The target is YxiS, from Bacillaceae.

Target sequence: MDHRSKEKEIIEKYQQDEKMMILAFAQWCINHDIDPVEVYSIAYPQQEENTLLKEAVASTVSKEESEEIPLSSLFAVFEIYGNEELAFALSEKVKSLK

Starting binder sequence: QEIVEEIAEVLEIVEEFPESDVTEDIIAMLRLLLKFFRGGPNVSRRGKKAFLRWFIRWARFYAKDDPDYAEEILEEIEILEEILEEN

This is the structural model for those sequences.
């Protein structure tokens, strides 16, 4: 296995791990009747499409089939991945609901 | 610590399953869970267990999309559910 193949493998694992963070985020949104695409666009207003978001949403289950995701756990997931943009967007959305 | 060790063991087992969209997603979420349980900041034990409970429920529904290995995946998910209930 050469150097380029190893780099590709590392990138694919990172993208898959990032998808799982986005999945937890999308599932939280769905559980609270919030459109995850709408909140995601607050975090990344210059992005026209996000394939990972679309794939993550396709992998969610309905609100009725899901267990509750604690909000504090979701913010901890964002911290693990260093995603300050989604954390801020979600925080602002949560504030607007109060 | 018993939950962390079991998550790591399940991850090792599922990593040996043939690659599919479902197994890749399950593996990646197990990695997230492991990181979350080992060093998730400012999250109570109850919050960690609630996230694991969500994963278990999600994985049970999502595994049905892999008709070849759903049963094997579900057996591993059941092990996690048992350790969660014991701890």

Every structure here is a model, and every verdict on binding is a prediction drawn from the modeled interface, not a measurement.

The first variant is M29L+W54Q. In the binder's second helix, M29 rests on target M20 and L23; in its third, W54 covers target A24, Q27, E67 and I69 and hydrogen bonds to S66. Computed binding goes down sharply. L29 reaches only M20, and Q54 makes hydrogen bonds but leaves A24 and Q27. Glutamine probably cannot replace the broad face of an indole, though either edit could contribute.

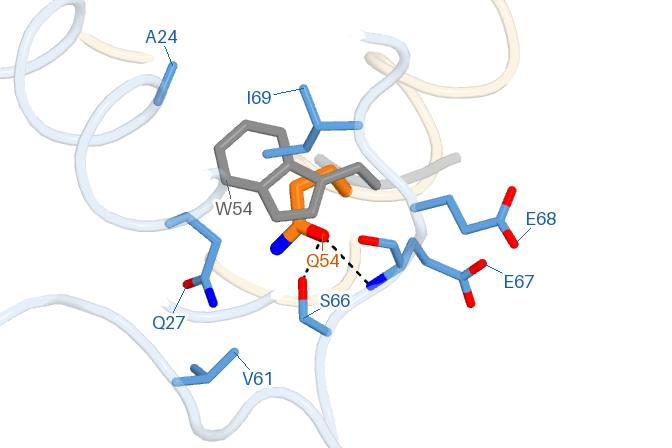
W54Q near target A24, Q27, S66, E67 and I69, with the old side chain gray, the new one orange and target residues blue. Dashes in these pictures mark polar contacts in a single prediction; the discussion ignores those that don't recur across predictions.

L32K+F36E changes two residues of the second helix: L32 lies against target M20, V77 and Y81, and F36 against S73, A76 and I80. The pair is predicted to be severely damaging, and no reliable pose emerges. Both edits bring charge onto a largely nonpolar surface, where shedding water is likely to be costly.

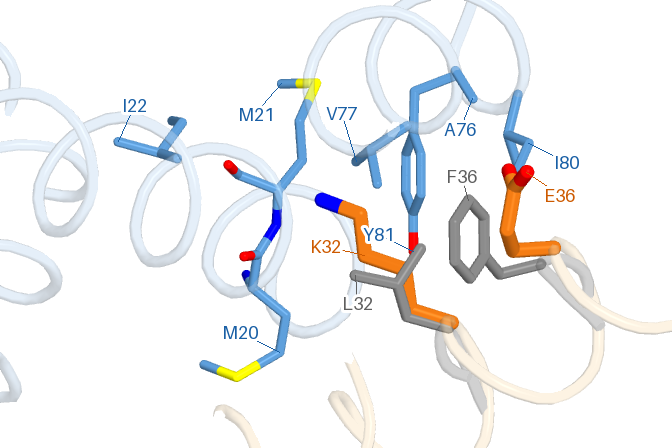
L32K+F36E overlaid on the baseline pose, near target M20, A76, V77, I80 and Y81.

In E24Q+R57Y, binder E24 only grazes target Q16, while R57 runs along the target's E65–E67 loop, bonding to the E65 backbone and forming a salt bridge with E67. The variant ranks far lower and cannot be placed with confidence. Since E24 does so little, I suspect the bulky tyrosine fits this acidic loop poorly.

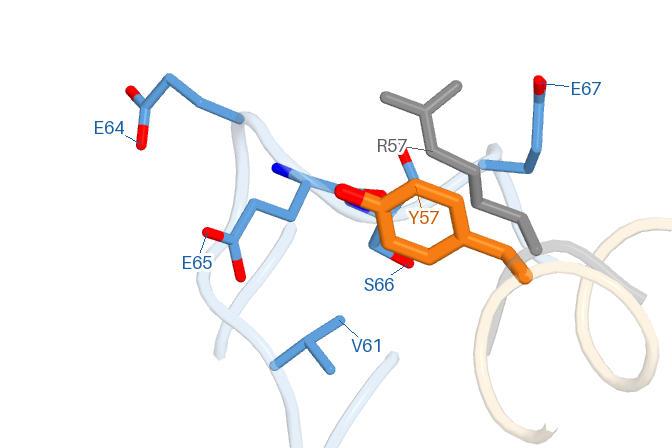
R57Y overlaid on the baseline pose, beside target E65, S66 and E67.

V43P+F51D alters a binder loop valine that brushes target S72, S73 and A76, and a third-helix phenylalanine seated among A24, I69, S73 and V77. The predicted harm is large, with no dependable pose. Burying a carboxylate in that mostly hydrophobic pocket is a plausible cause, although proline may also distort the loop.

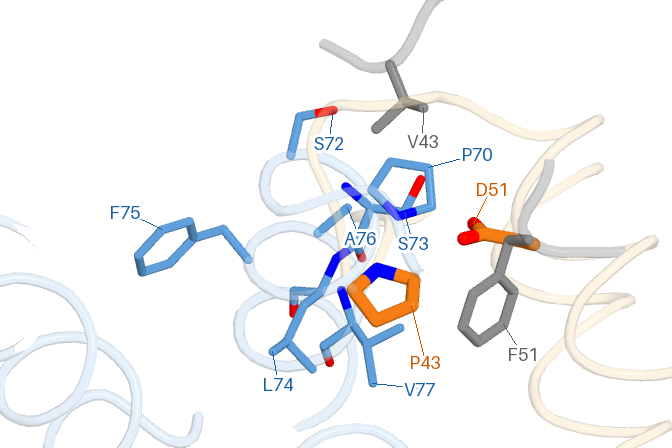
V43P+F51D overlaid on the baseline pose, near target S72, S73, A76 and V77.

D25N+W54Q pairs the tryptophan edit with one in the second helix, where D25 hydrogen bonds to target Q16, forms a salt bridge with K19 and touches M20. Computed binding falls steeply. N25 keeps only the Q16 bond, and Q54 again leaves A24 and Q27. Binder W58 picks up both residues, apparently without making good the loss.

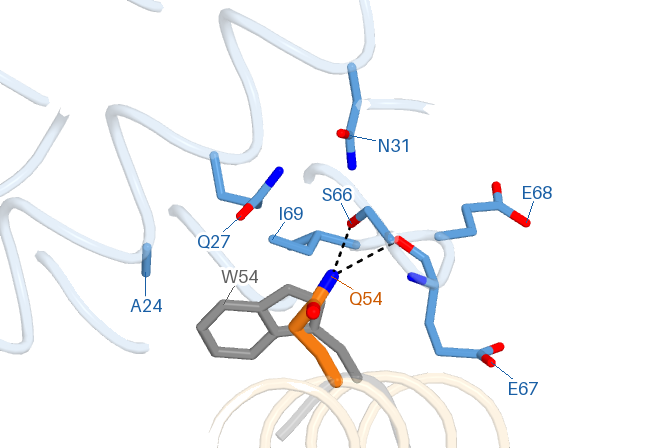
W54Q with target A24, Q27, S66, E67 and I69.

V43F+G47T+W54V changes the lightly engaged loop valine, the tryptophan over target A24 and I69, and third-helix G47, whose backbone hydrogen bonds to target S73. It ranks much lower, and its pose is uncertain. Valine is probably too short to cover the tryptophan's site, but the added bulk at 43 and 47 could also interfere.

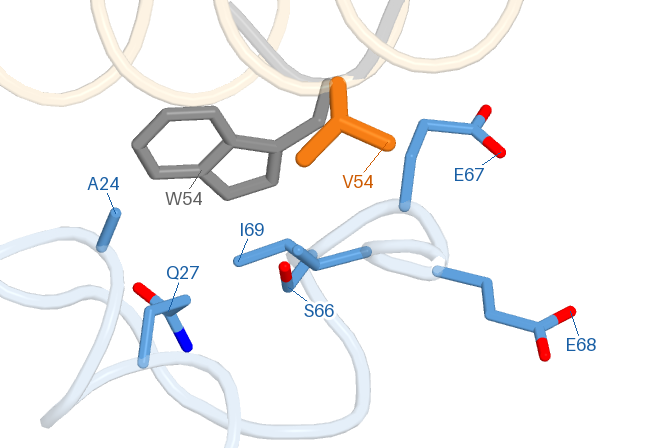
W54V overlaid on the baseline pose, near target A24, Q27, E67 and I69.

F51Y+W54R replaces both binder aromatics that share target A24 and I69. This is predicted to be very harmful, and the model settles on no convincing complex. A hydroxyl in the pocket and a charge over its edge may each be hard to accommodate; the variant cannot separate them.

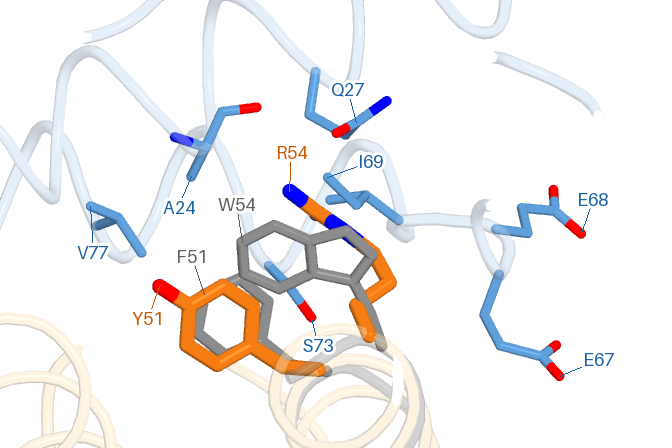
F51Y+W54R overlaid on the baseline pose, near target A24, Q27, I69, S73 and V77.

D25N+M29L combines two earlier edits, at the binder aspartate paired with target K19 and the methionine on M20 and L23. It ranks lower, though not drastically. N25 holds Q16 and M20 but loses the salt bridge, and L29 touches only M20. Each edit fares much worse alongside W54Q, which suggests that losing the tryptophan is the heaviest cost of the three.

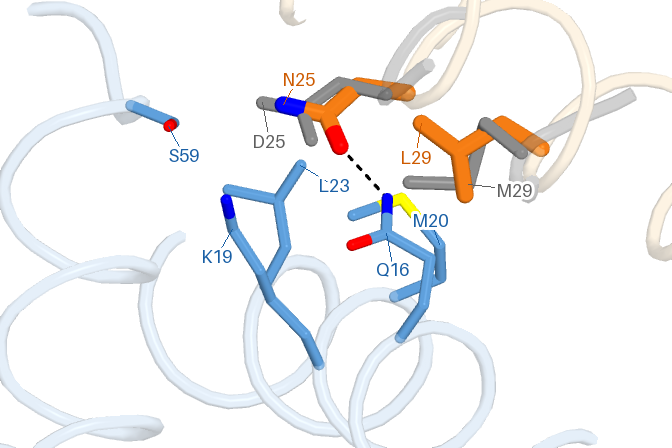
D25N+M29L with target Q16, K19, M20 and L23.

P41H+F51R changes a binder loop proline resting on target A76 and E79, together with the phenylalanine between I69 and V77. Computed binding drops heavily, leaving no trustworthy pose. The pocket seems no more hospitable to a positive charge than to a negative one, though the histidine may share the blame.

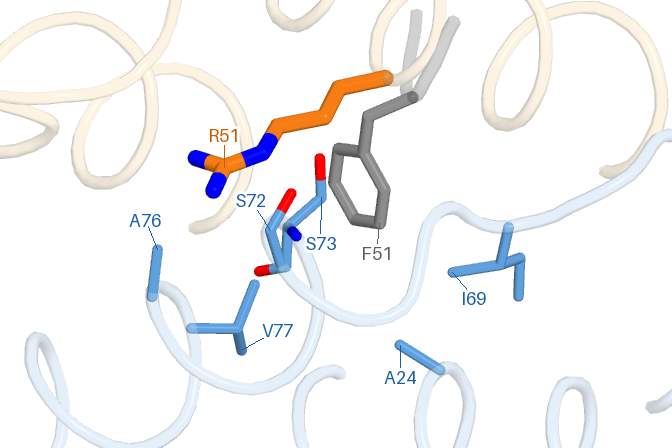
F51R overlaid on the baseline pose, among target A24, I69, S73 and V77.

L32M+V43I swaps the binder leucine on target M20, V77 and Y81 and the valine skimming S72 and A76. The edits are predicted to be tolerated, with essentially no change. M32 keeps the leucine's partners and I43 settles against S72 and A76, so both sites appear to allow some variation in nonpolar shape. The starting design remains the baseline.

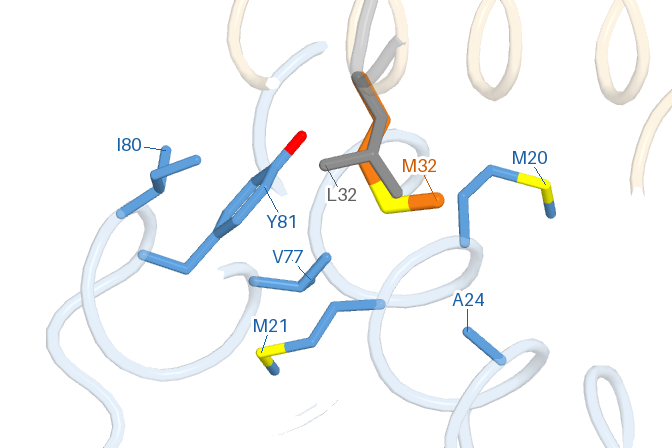
L32M with target M20, V77 and Y81.

L32I+Y62H edits the same leucine and the third-helix tyrosine that leans on target S59. It is predicted to be advantageous and becomes the baseline. I32 retains M20, V77 and Y81, while H62 hydrogen bonds to the S59 backbone and touches target V61. Binder W58 also gains M20, although M29 loses L23. The new hydrogen bond is an attractive explanation, but isoleucine may contribute too.

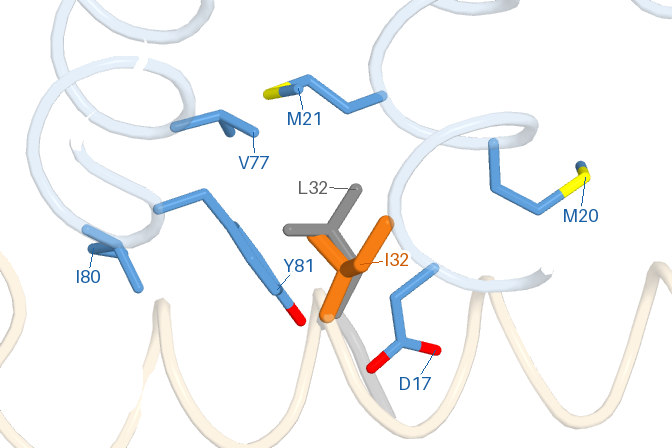
L32I with target M20, V77 and Y81.

K35T+H62M replaces that histidine, bonded to target S59, and a second-helix lysine lying on target I80. Computed binding goes down. T35 still touches I80, but M62 scarcely reaches S59, and binder W54 slips off A24. Methionine's side chain cannot donate the histidine's hydrogen bond, which may account for part of the decline.

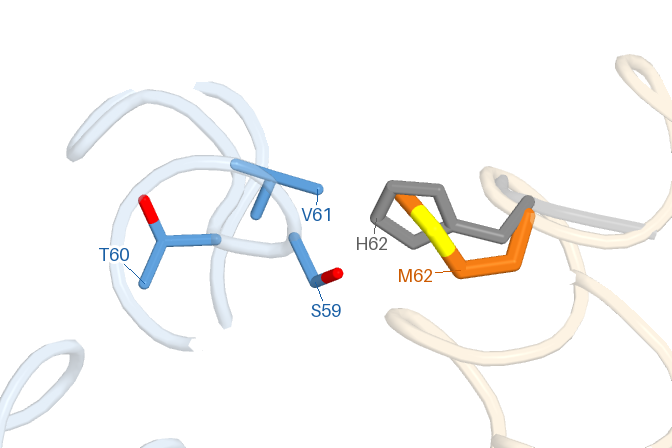
H62M beside target S59, T60 and V61.

A50G+W58F trims two third-helix residues: A50 sits on target P70, and W58 lies over M20 and L23 while bonding to the S59 backbone. The variant ranks far below the baseline. F58 preserves the nonpolar contacts but lacks the indole NH, and G50 all but loses P70. The missing bond, the missing methyl and glycine's tendency to loosen a helix could all matter.

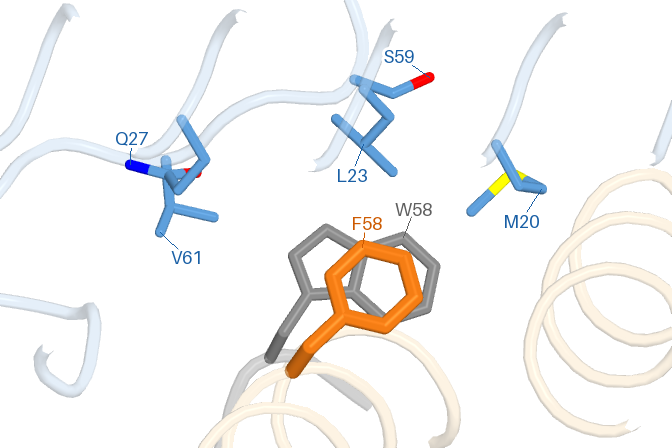
W58F with target M20, L23 and S59.

E24D+F51V shortens the binder glutamate near target Q16 and the phenylalanine in the A24, I69 and V77 pocket. The pair is predicted to be highly damaging. D24 stays marginal, V51 touches only S73, and binder R31 loses a salt bridge to target D17. Being hydrophobic is probably not enough at 51; the side chain must also fill the space.

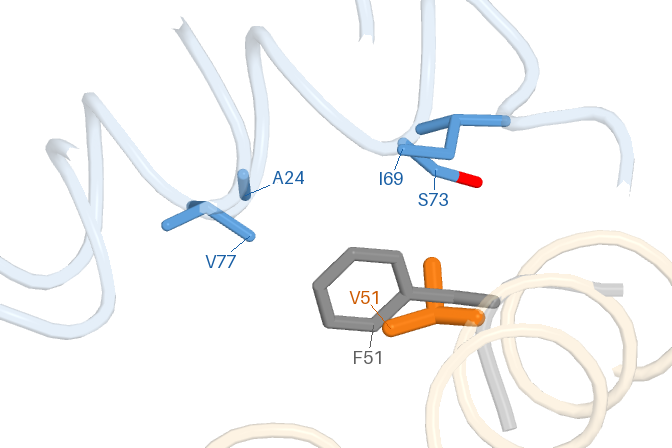
F51V with target A24, I69, S73 and V77.

E24Q+F61Y revisits the glutamate grazing target Q16 and adds a hydroxyl to third-helix F61, which rests on target V61 and E65. This is predicted to be harmless, ranking level with the baseline, and is not carried forward. Both new residues keep the old contacts. That E24Q passes here strengthens the suspicion that R57Y drove the earlier drop.

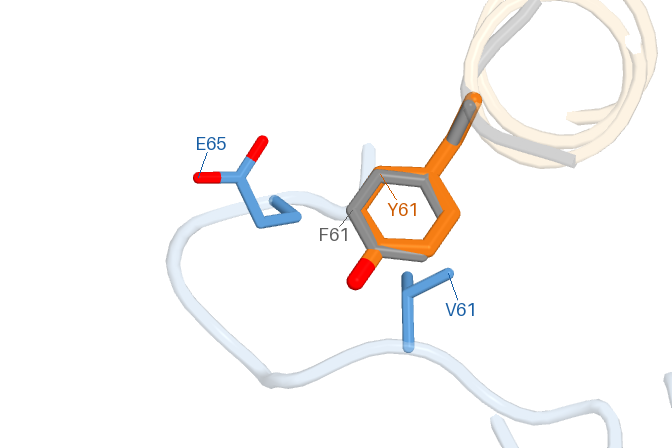
F61Y against target V61 and E65.

G47D+R57H changes the binder glycine whose backbone bonds to target S73 and the arginine paired with target E67. Computed binding goes up, making this the baseline. D47 keeps the backbone bond, adds a hydrogen bond to S72 and lies against P70. H57 gives up the salt bridge but still touches E67 and bonds to the E65 backbone. Aspartate's new contacts may supply the gain; in this pairing, at least, neither the glycine nor the salt bridge is essential.

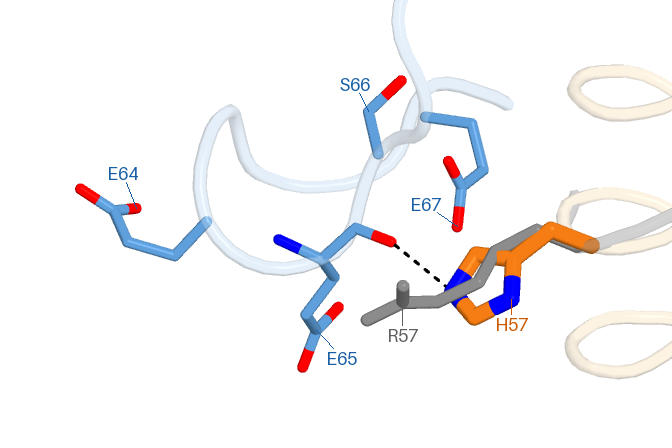
R57H beside target E65, S66 and E67.

R31F+P41N+H62A replaces a second-helix arginine that touches target K13 and pairs with D17, the loop proline, which now has no stable partner, and the histidine bonded to target S59. It ranks lower. Neither N41 nor A62 holds a contact, and F31 lies against target I11, Y14 and Q15, suggesting a rearrangement at that end of the interface. The new packing seems not to repay the lost polar interactions.

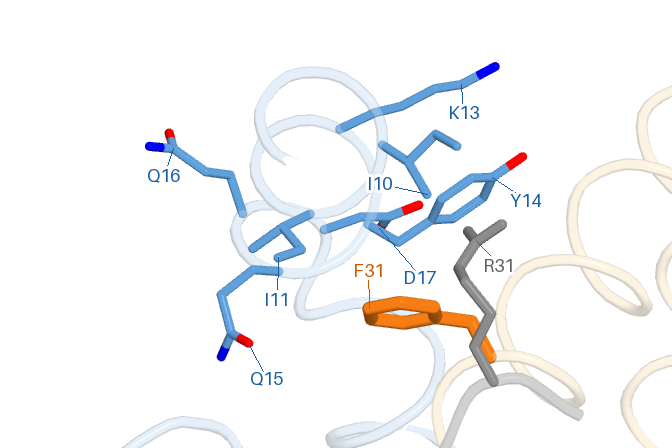
R31F with target I11, K13, Y14, Q15 and D17.

E24I+F36L+R53D changes the binder glutamate near target Q16, the phenylalanine over S73, A76, V77 and I80, and a third-helix arginine resting on E67. The combination is predicted to be helpful and is kept. I24 now sits against Q16, while binder A28 gains D17 and R31 a hydrogen bond to Q16. Yet L36 retains only V77, D53 puts a like charge near E67, and H57 loses its backbone bond. Closer seating along the target's Q16–D17 stretch may outweigh these costs, but the contacts do not fully explain the result.

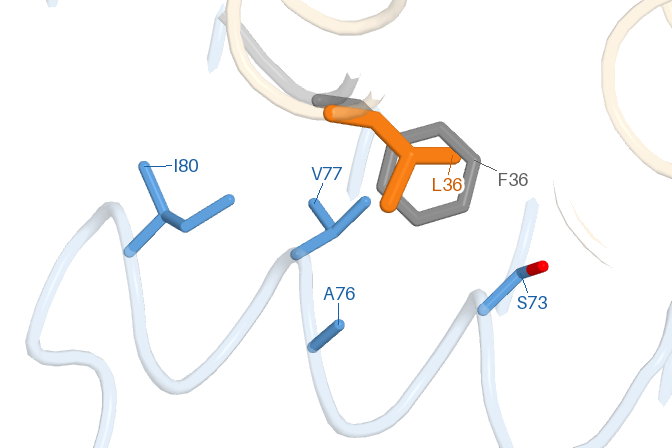
F36L with target S73, A76, V77 and I80.

That variant is the best overall. It carries E24I+L32I+F36L+G47D+R53D+R57H+Y62H, ranks far above the start and has a confidently modeled interface.

Final binder sequence: QEIVEEIAEVLEIVEEFPESDVTIDIIAMLRILLKLFRGGPNVSRRDKKAFLDWFIHWARFHAKDDPDYAEEILEEIEILEEILEEN

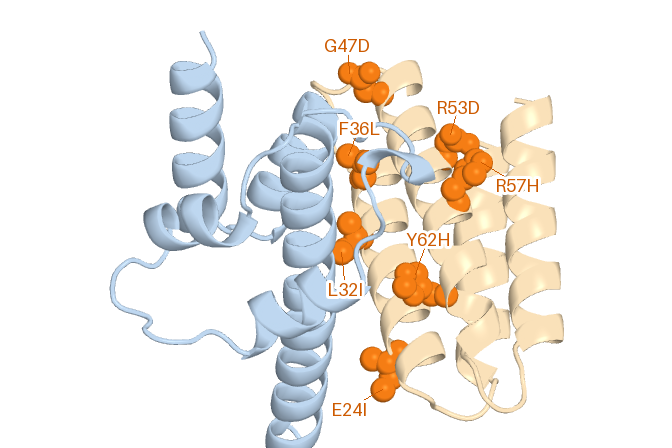
The final complex, with the target pale blue, the binder pale orange and side chains that differ from the start as orange spheres.

Because the edits come in groups, individual preferences remain inferences. The predictions favor a binder whose third helix presents large aromatics: F51 filling the pocket between target A24, I69 and V77, W54 covering A24, Q27 and I69, and W58 spanning M20 and L23 while bonding to the S59 backbone. On the second helix they favor methionine at 29 and nonpolar residues at 32 and 36, facing target M20, V77 and Y81, with some freedom of shape at the latter two positions.

Around this core, the favored designs offer well-placed polar partners: binder D25 for target K19, R31 for D17, D47 for S72 and H62 for the S59 backbone. Isoleucine fits at binder position 24, arginine or histidine at 57, and phenylalanine or tyrosine at 61. The predictions argue against charge at 32, 36 or 51, against smaller or more polar replacements for the three central aromatics, and against tyrosine at 57 or glycine at 50.